# Charge and shape in a nanobody interface with PhoU

A helical surface crowded with carboxylates poses a problem of placement. A binder can offer positive charges, but arginines among the acids may repel them, and neighboring nonpolar patches call for close shape complementarity. Such a site lay on the phosphate transport system regulatory protein PhoU from an unclassified Amycolatopsis, and the binder was a nanobody. All structures and binding outcomes described here came from computation, with no experimental measurement behind them.

Target sequence, possibly a single domain of the protein: MRTATSEQLARAAADLRRLARSTAAAMERASVALAEADAALADEIVADSVRLDREREELARKAPGLRAPAVTVLATIHALTELERMSLLALAVARAVQRCYPHPVLPHELTPDFVEMGRIAVWLAELTAGTGEVRSLISIEDDLDDLRRIVADVRNRCDGTAVADVVLLSRHYERFADHAVLLGRLMKSAVPRSQATGTAA

Starting nanobody: QVKLEESGGGLVQAGGSLRLSCAASGSTFSNYTMGWFRQAPGKEREFVADIGGRNDFTYYADSVKGRFTIYRDNYKNTVYLQMNSLKPEDTAVYYCNASRRARGLNYWGQGTQVTVSS

Co-folded model of the target and the binder:
């Protein structure tokens, strides 16, 4: 019974990490679709979101029944909420590409800024999904500050109504990164020590 | 153009101490993750220690915890590695690293030799 409980917890932790990787990948693809005005890629992202939602919902149904410390169960449920919010932000980026097709969403002069914001946001999300890059976590605050500076620069260059959607999109990147940082903290509690490497000593 | 210059290496007996320095030029490094790596002959380069940019959090390889201390002086744009209780297996070329990995930026110094005799 204890072994079967440990296997359920290990599976839930693995599913959570897989969902985090898939969410980071969704944002990466959404950012590429935005920068390249690729509506076909945007269509794929929207279609894939249905499967990700289903998988996230299944783990959410299982999480209250996990035999684990209360802090672990609560962190798992909270992490799934953060992943949902991150997925909705990636989806919002993809839908902007669909709405503007065949025209680019981004002015050419702002495309490099969005490429850089995307790189940083995806990096932060991959840290939460990653396995073994723990020492990279020490740069999280600097990375988030870099993204926030770019968002502020975009806002300062976009003070007309014709670019209001571009400013909103830059805020989606900032919010995605904020959720990714919080998710990283929650993942530490949601992956208990007995499951971290399977060889606790 | 970013340049990193290591110094402070040398020959020391087991149980001794050395302090490595890495001076950075060409940019302000207060928000770079700074670190030390080492490479023994015939081996792959391995991580030794990192220190964060603005937050100064540190992370150490298990093999050096409690013996090595990384710290930085942002006024001098310099990172240090204090190495105590040195062992022969610490013998390697030590490389300074500066990175903003989310930005794809990564810079290396030329290396400084540390040799620990029995």
């Amino acid at each position: 019974m204890r072994t079967a409980t440990s296997e359920q917890l290990a599976r839930a932790a693995a599913d959570l990490r897989r969902l985090a990787r898939s969410t980071a990948a969704a944002m990466e693809r959404a950012s590429v679709a935005l920068a390249e005005a690729d509506a076909a890629l945007a269509d794929e992202i929207v279609a894939d979101s249905v499967r990700l939602d289903r998988e996230r919902e299944e783990l959410a149904r299982k999480a209250p029944g996990l035999r684990a410390p209360a802090v672990t169960v609560l962190a798992t449920i909270h992490a799934l909420t953060e992943l949902e919010r991150m997925s909705l932000l990636a989806l919002a980026v993809a839908r902007a590409v669909q709405r503007c097709y065949p025209h680019p969403v981004l002015p050419h002069e702002l495309t490099p800024d969005f490429v850089e914001m995307g790189r940083i946001a995806v990096w932060l999300a991959e840290l939460t999904a990653g396995t073994g890059e723990v020492r990279s976590l020490i740069s999280i605050e600097d990375d988030l500050d870099d993204l926030r500076r770019i968002v502020a620069d975009v806002r300062n260059r976009c003070d007309g109504t014709a670019v209001a959607d571009v400013v909103l999109l830059s805020r989606h990147y900032e919010r995605f990164a904020d959720h990714a940082v919080l998710l990283g903290r929650l993942m530490k509690s949601a992956v208990p020590r007995s499951q971290a490497t399977g060889t606790a000593a | 153009q970013v340049k990193l210059e290591e110094s402070g290496g040398g020959l020391v007996q087991a149980g001794g101490s050395l302090r490595l320095s890495c001076a950075a030029s060409g940019s302000t490094f207060s928000n770079y993750t700074m670190g030390w790596f080492r490479q023994a002959p015939g081996k792959e380069r391995e991580f030794v220690a990192d220190i964060g940019g603005r937050n100064d959090f540190t992370y150490y390889a298990d093999s050096v915890k409690g013996r090595f201390t990384i710290y930085r002086d942002n006024y001098k744009n310099t990172v240090y590695l204090q190495m105590n209780s040195l062992k022969p297996e610490d013998t390697a070329v030590y490389y300074c690293n500066a990175s903003r990995r989310a930005r794809g930026l990564n810079y290396w110094g030329q290396g400084t030799q540390v040799t620990v005799s029995s």

Residues were numbered sequentially along each chain, without an antibody numbering scheme. Positions cited from 116 upward belonged to the target, and all lower ones to the binder.

The target presented acidic E116, E141, D142, D143, D145 and D146, basic R119, R135 and R149, and nonpolar I120, W123 and I138. The binder's CDR2 addressed R135, I138, D142 and D145, with framework F47 also against R135, while CDR3 reached toward E116, I120, W123 and D146. The starting design served as the first running best.

## R100F/R101N

The R100F/R101N variant scored far below the running best. In CDR3, R100 had formed a salt bridge with the target's D146, while R101 had lain against W123 and paired with E133. Both had also been near target arginines, but any relief of repulsion apparently failed to repay the loss of their charges. The variant could not be placed reliably, and neither replacement could be blamed alone.

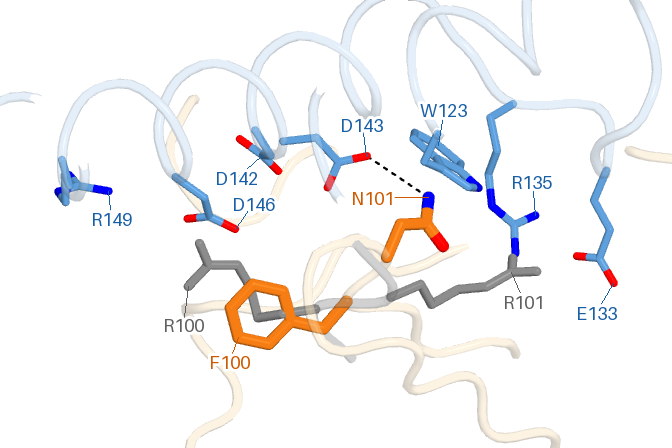
R100F and R101N near target W123, E133, R135 and D146, with old side chains in gray, new ones in orange and target residues in blue. Dashes in these pictures mark polar contacts in a single prediction; the text counts only contacts that most of the models share.

## Y59R/R101L

Y59R/R101L was predicted to impair binding severely, and its position on the target was uncertain. Y59 in CDR2 had rested against the target's R135, so an arginine there would have set like charges together. Leucine at 101 kept a nonpolar surface for W123 but could not pair with E133. Either change might have contributed.

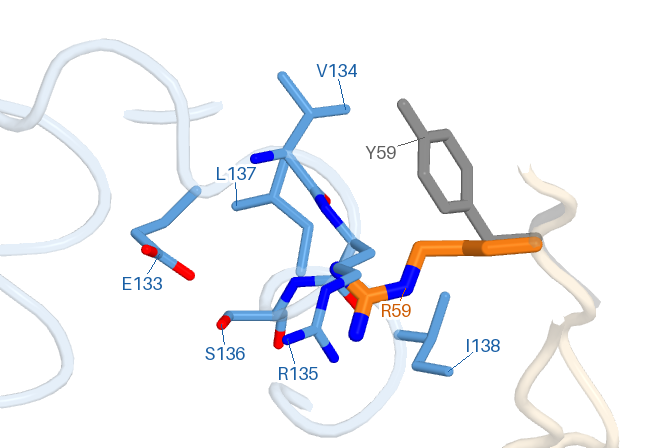
Y59R, laid onto the earlier design's pose, near target V134, R135 and I138.

## D50E/A102G

Combining D50E with A102G gave a variant that scored far below the running best, with no dependable binding geometry. D50 in CDR2 had paired with the target's R135 and contacted I138; glutamate preserved the charge on a longer arm. A102 in CDR3 had nestled among I120, W123 and D143. Glycine removed its methyl group and probably loosened the loop.

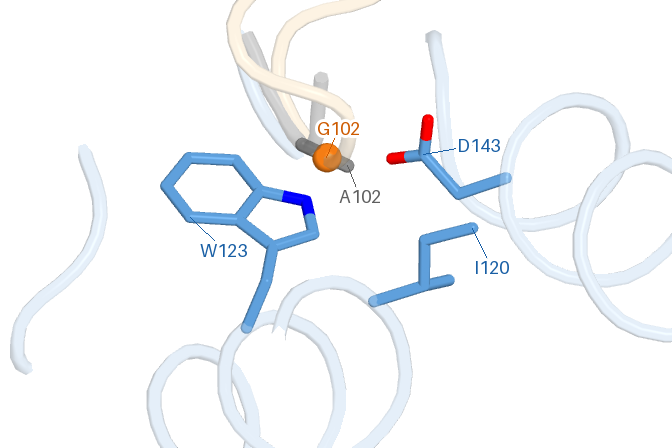
A102G beside target I120, W123 and D143.

## A102F/R103N

A102F/R103N was expected to hurt binding greatly. Phenylalanine may have been too bulky for the space that alanine occupied beside the target's I120 and W123. R103 had lain along I120 and bridged to E116 and D146, roles poorly suited to a short, neutral asparagine. With no trustworthy model of the complex, crowding and charge loss could not be distinguished.

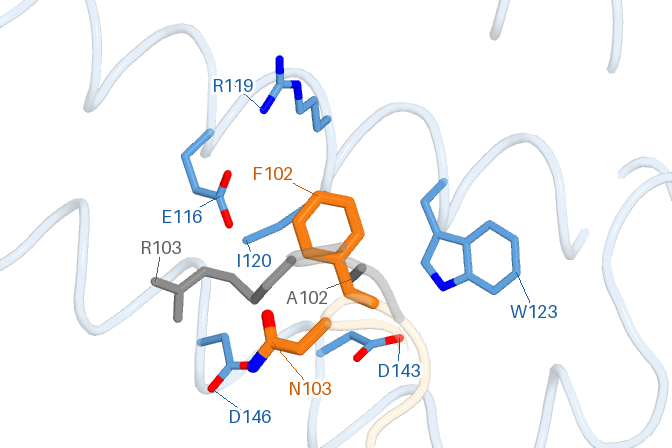
A102F and R103N near target E116, I120, W123 and D146.

## I51M/R54T

The CDR2 variant I51M/R54T scored far below the running best and found no well-defined placement. I51 had only grazed the target's I138. R54 had been much more involved, forming salt bridges with D142 and D145 and a backbone hydrogen bond to D142. Threonine lacked both its reach and its charge, making R54T the likelier, though unproven, cause.

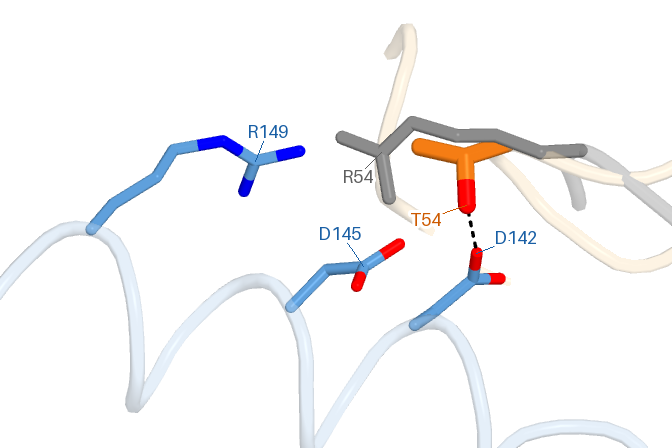
R54T near target D142, D145 and R149.

## R54K/F57L

R54K/F57L was predicted to improve binding and became the running best. Lysine kept the salt bridge with the target's D145 and remained near R149, but gave up arginine's contacts with D142. Leucine at 57 covered I138, as phenylalanine had, and the binder's Y59 gained a hydrogen bond to the backbone of target G198.

A cation at 54 and a nonpolar group at 57 thus survived in smaller forms. The contacts did not clearly explain the gain or assign it to either replacement.

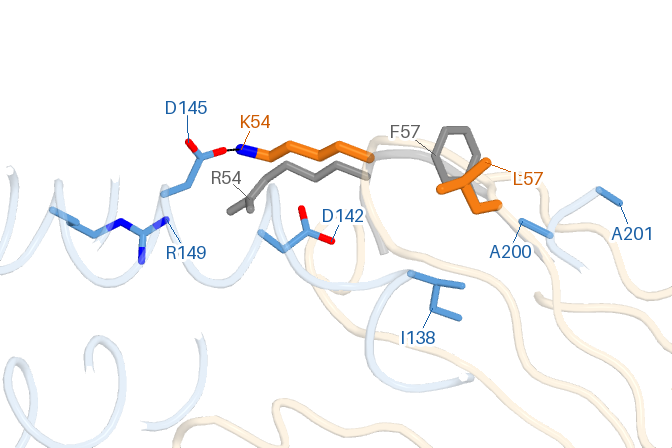
R54K and F57L near target I138, D142, D145 and R149.

## Y59F/R101W

Y59F/R101W scored below the running best. Phenylalanine still lay against the target's R135 but, lacking a hydroxyl, lost the hydrogen bond to G198. Tryptophan at 101 spread across W123, R135, S136, I138 and S139, while surrendering arginine's salt bridge with E133 and hydrogen bond to S136. Broader packing and fewer close like charges apparently did not make up for the lost polar interactions.

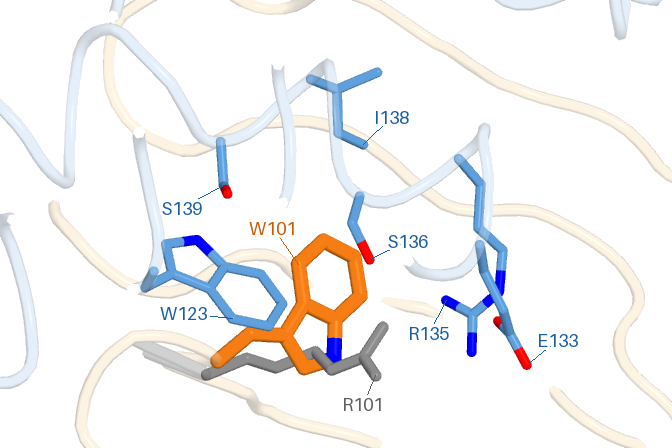
R101W among target W123, E133, R135, S136, I138 and S139.

## Y59N/R103Y

A large impairment of binding was predicted for Y59N/R103Y, whose orientation remained unresolved. Asparagine removed the ring that had met the target's R135 and was probably too short to reach G198. Tyrosine at 103 might still have covered I120, but could not reproduce the salt bridge with E116. The variant disturbed CDR2 and CDR3 at once.

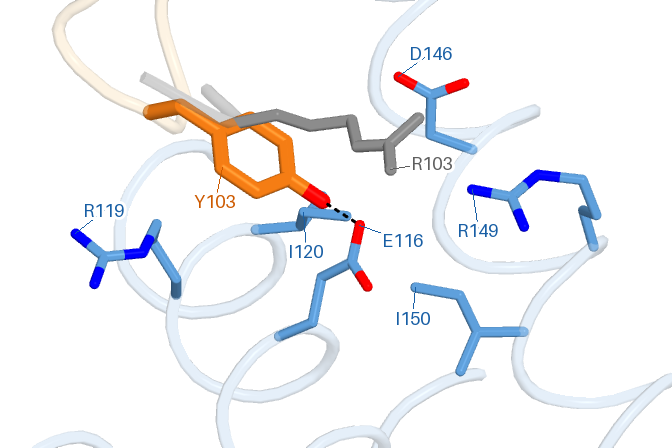
R103Y near target E116, I120, D146 and R149.

## T33S/Y59E

T33S/Y59E scored far below the running best. T33 in CDR1 had contacted the target's I138, and serine lacked its methyl group. Glutamate at 59 might have seemed a natural partner for R135, but it sacrificed the aromatic face and added an acid near the binder's own D50. These explanations remained tentative because the variant could not be positioned with confidence.

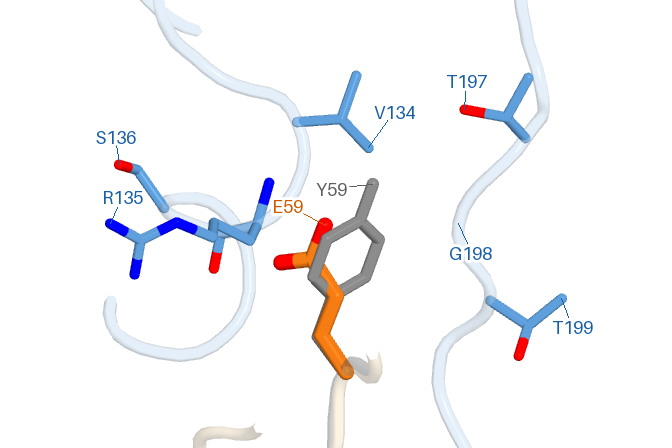
Y59E, laid onto the earlier design's pose, near target R135 and G198.

## G52S/R100K

G52S/R100K scored above the running best and took its place, carrying R54K/F57L forward. Serine at 52, like glycine, only brushed the target's I138 and D142. Lysine at 100 retained the salt bridge with D146 and also settled against that residue.

Contacts shifted elsewhere too. The binder's N31 and T33 gained hydrogen bonds to R149 and D142, respectively, and K54 came against E141. Y59 lost G198, and R101 lost its salt bridge with E133, so neither interaction appeared indispensable. A better seating along the acidic helix was a plausible reason for the gain, with credit belonging to the pair.

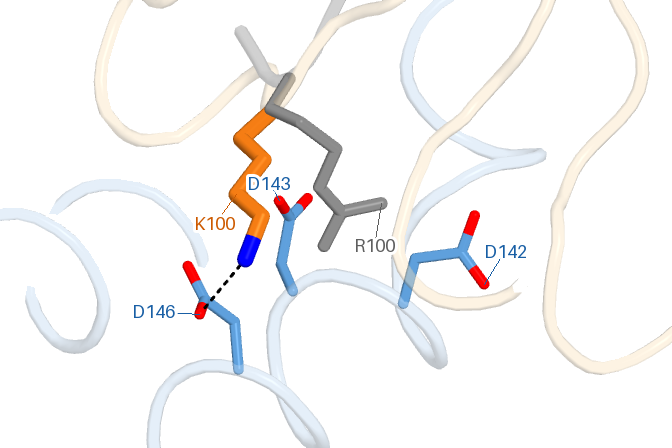
R100K beside target D142, D143 and D146.

## R101W/R103Y

The aromatic pair R101W/R103Y was expected to hurt binding badly, and no reliable complex emerged. R101 had rested on the target's W123. R103 had contacted I120, formed salt bridges with E116 and D146, and hydrogen-bonded to R119 through its backbone. R101W had earlier been compatible with a defined interface, whereas neither variant containing R103Y was, which cast more suspicion on position 103.

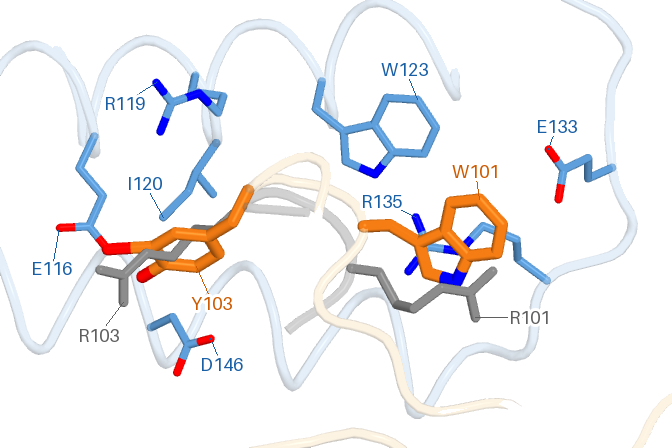
R101W and R103Y near target E116, R119, I120, W123 and D146.

## S52E/K54Q

With S52E/K54Q, the design scored far below the running best and lost its defined placement. Glutamate introduced an acid near the target's D142, where serine had made only marginal contact. Glutamine kept much of lysine's length but could not form its salt bridge with D145. Both replacements made CDR2 more negative opposite an acidic surface, a likely source of the penalty.

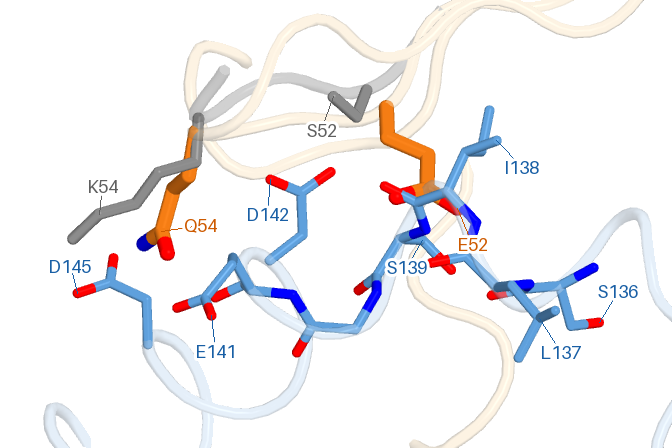
S52E and K54Q, laid onto the earlier design's pose, near target I138, E141, D142 and D145.

## D50E/I51T

D50E/I51T scored about level with the running best, which was retained. Glutamate maintained the salt bridge with the target's R135 and the contact with I138, while threonine at 51 stayed peripheral. The binder's S52 moved against I138, but T33 lost its hydrogen bond to D142. Tolerance of D50E here suggested that A102G had driven the earlier D50E/A102G result, although the backgrounds differed.

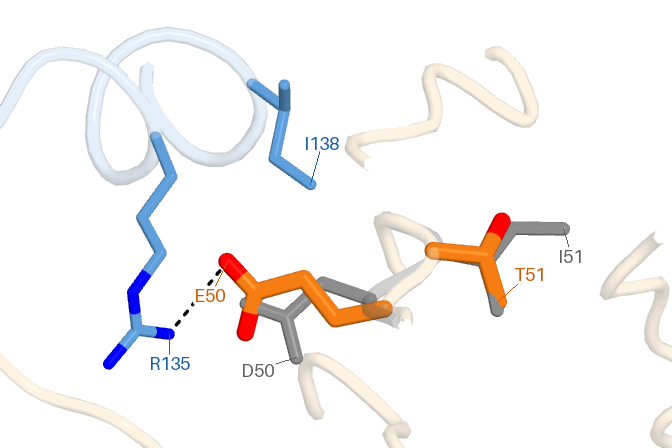
D50E and I51T beside target R135 and I138.

## Y32H/R103E

Y32H/R103E was predicted to impair binding sharply, leaving no credible arrangement of the chains. Y32 in CDR1 had merely skimmed the target's D142. R103E, by contrast, reversed a charge that had paired with E116 and D146. Repulsion from those carboxylates was the most plausible explanation, though histidine's contribution was not isolated.

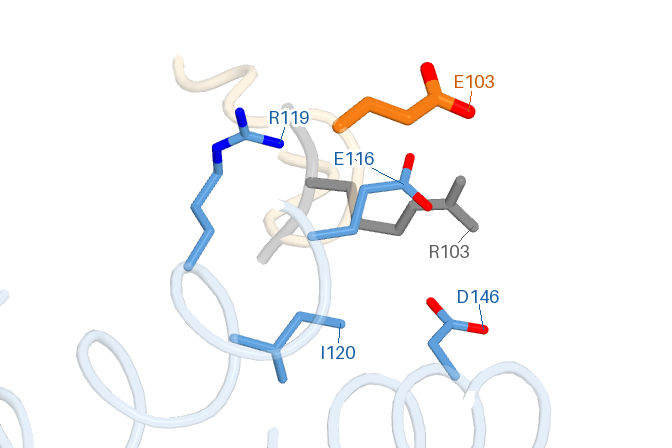
R103E near target E116, R119, I120 and D146.

## T33R/G53H

T33R/G53H scored far below the running best. Arginine exchanged threonine's hydrogen bond to the target's D142 for a salt bridge and also contacted S139. Histidine in CDR2 kept glycine's backbone hydrogen bond to D142 and added packing against D142 and D145. These apparently favorable contacts did not explain the outcome; the larger side chains may have crowded the interface or strained the loops.

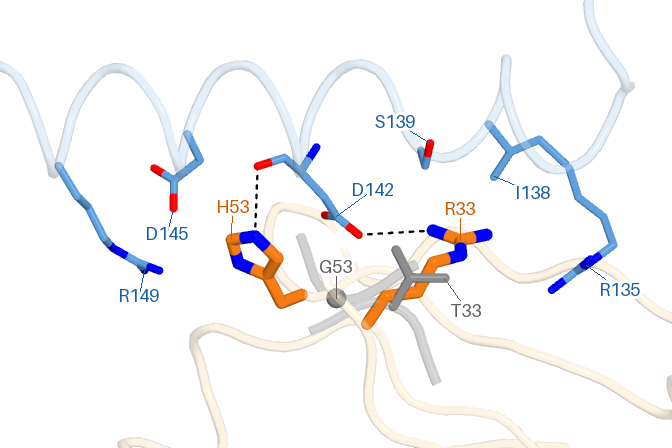
T33R and G53H near target S139, D142 and D145.

## The resulting design

The best design overall carried G52S/R54K/F57L/R100K. It scored far above the starting nanobody, and its interface was predicted with moderate confidence.

Final sequence: QVKLEESGGGLVQAGGSLRLSCAASGSTFSNYTMGWFRQAPGKEREFVADISGKNDLTYYADSVKGRFTIYRDNYKNTVYLQMNSLKPEDTAVYYCNASKRARGLNYWGQGTQVTVSS

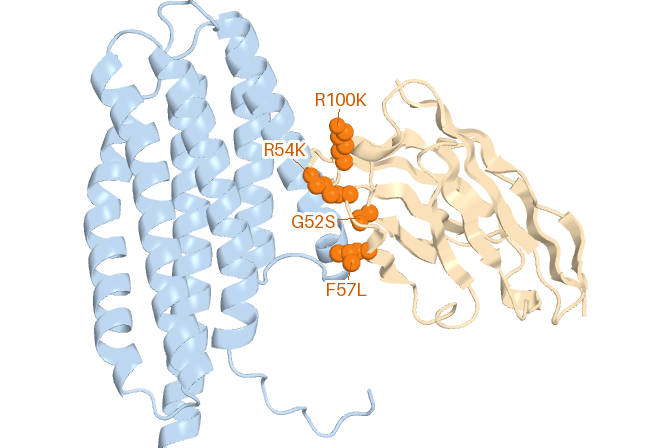
The whole final complex, with the target in pale blue, the binder in pale orange and side chains that differ from the start as orange spheres.

## What the predictions favored at this site

The predictions favored well-placed cations opposite the target's acids: lysine at binder position 54 for D145, lysine at 100 for D146, and arginine at 103 for E116 and D146. Arginine at 101 also remained preferred against W123, despite nearby R135. Every variant that removed one of these charges scored lower, although each carried another replacement as well.

Around the target's R135 and I138, the favored arrangement was an acid at 50, either aspartate or glutamate, with aromatic F47 and Y59 and nonpolar L57. Small residues suited the close approaches: A102 among I120, W123 and D143, and T33 and G53 beside D142. N31 supplied a neutral hydrogen-bonding partner for R149.

The predictions argued against acids at 52 or 103, extra bulk at 33, 53 or 102, glycine at 102, and loss of the tyrosine at 59. They favored modest replacements that preserved charge and nonpolar character over larger side chains that merely added contacts.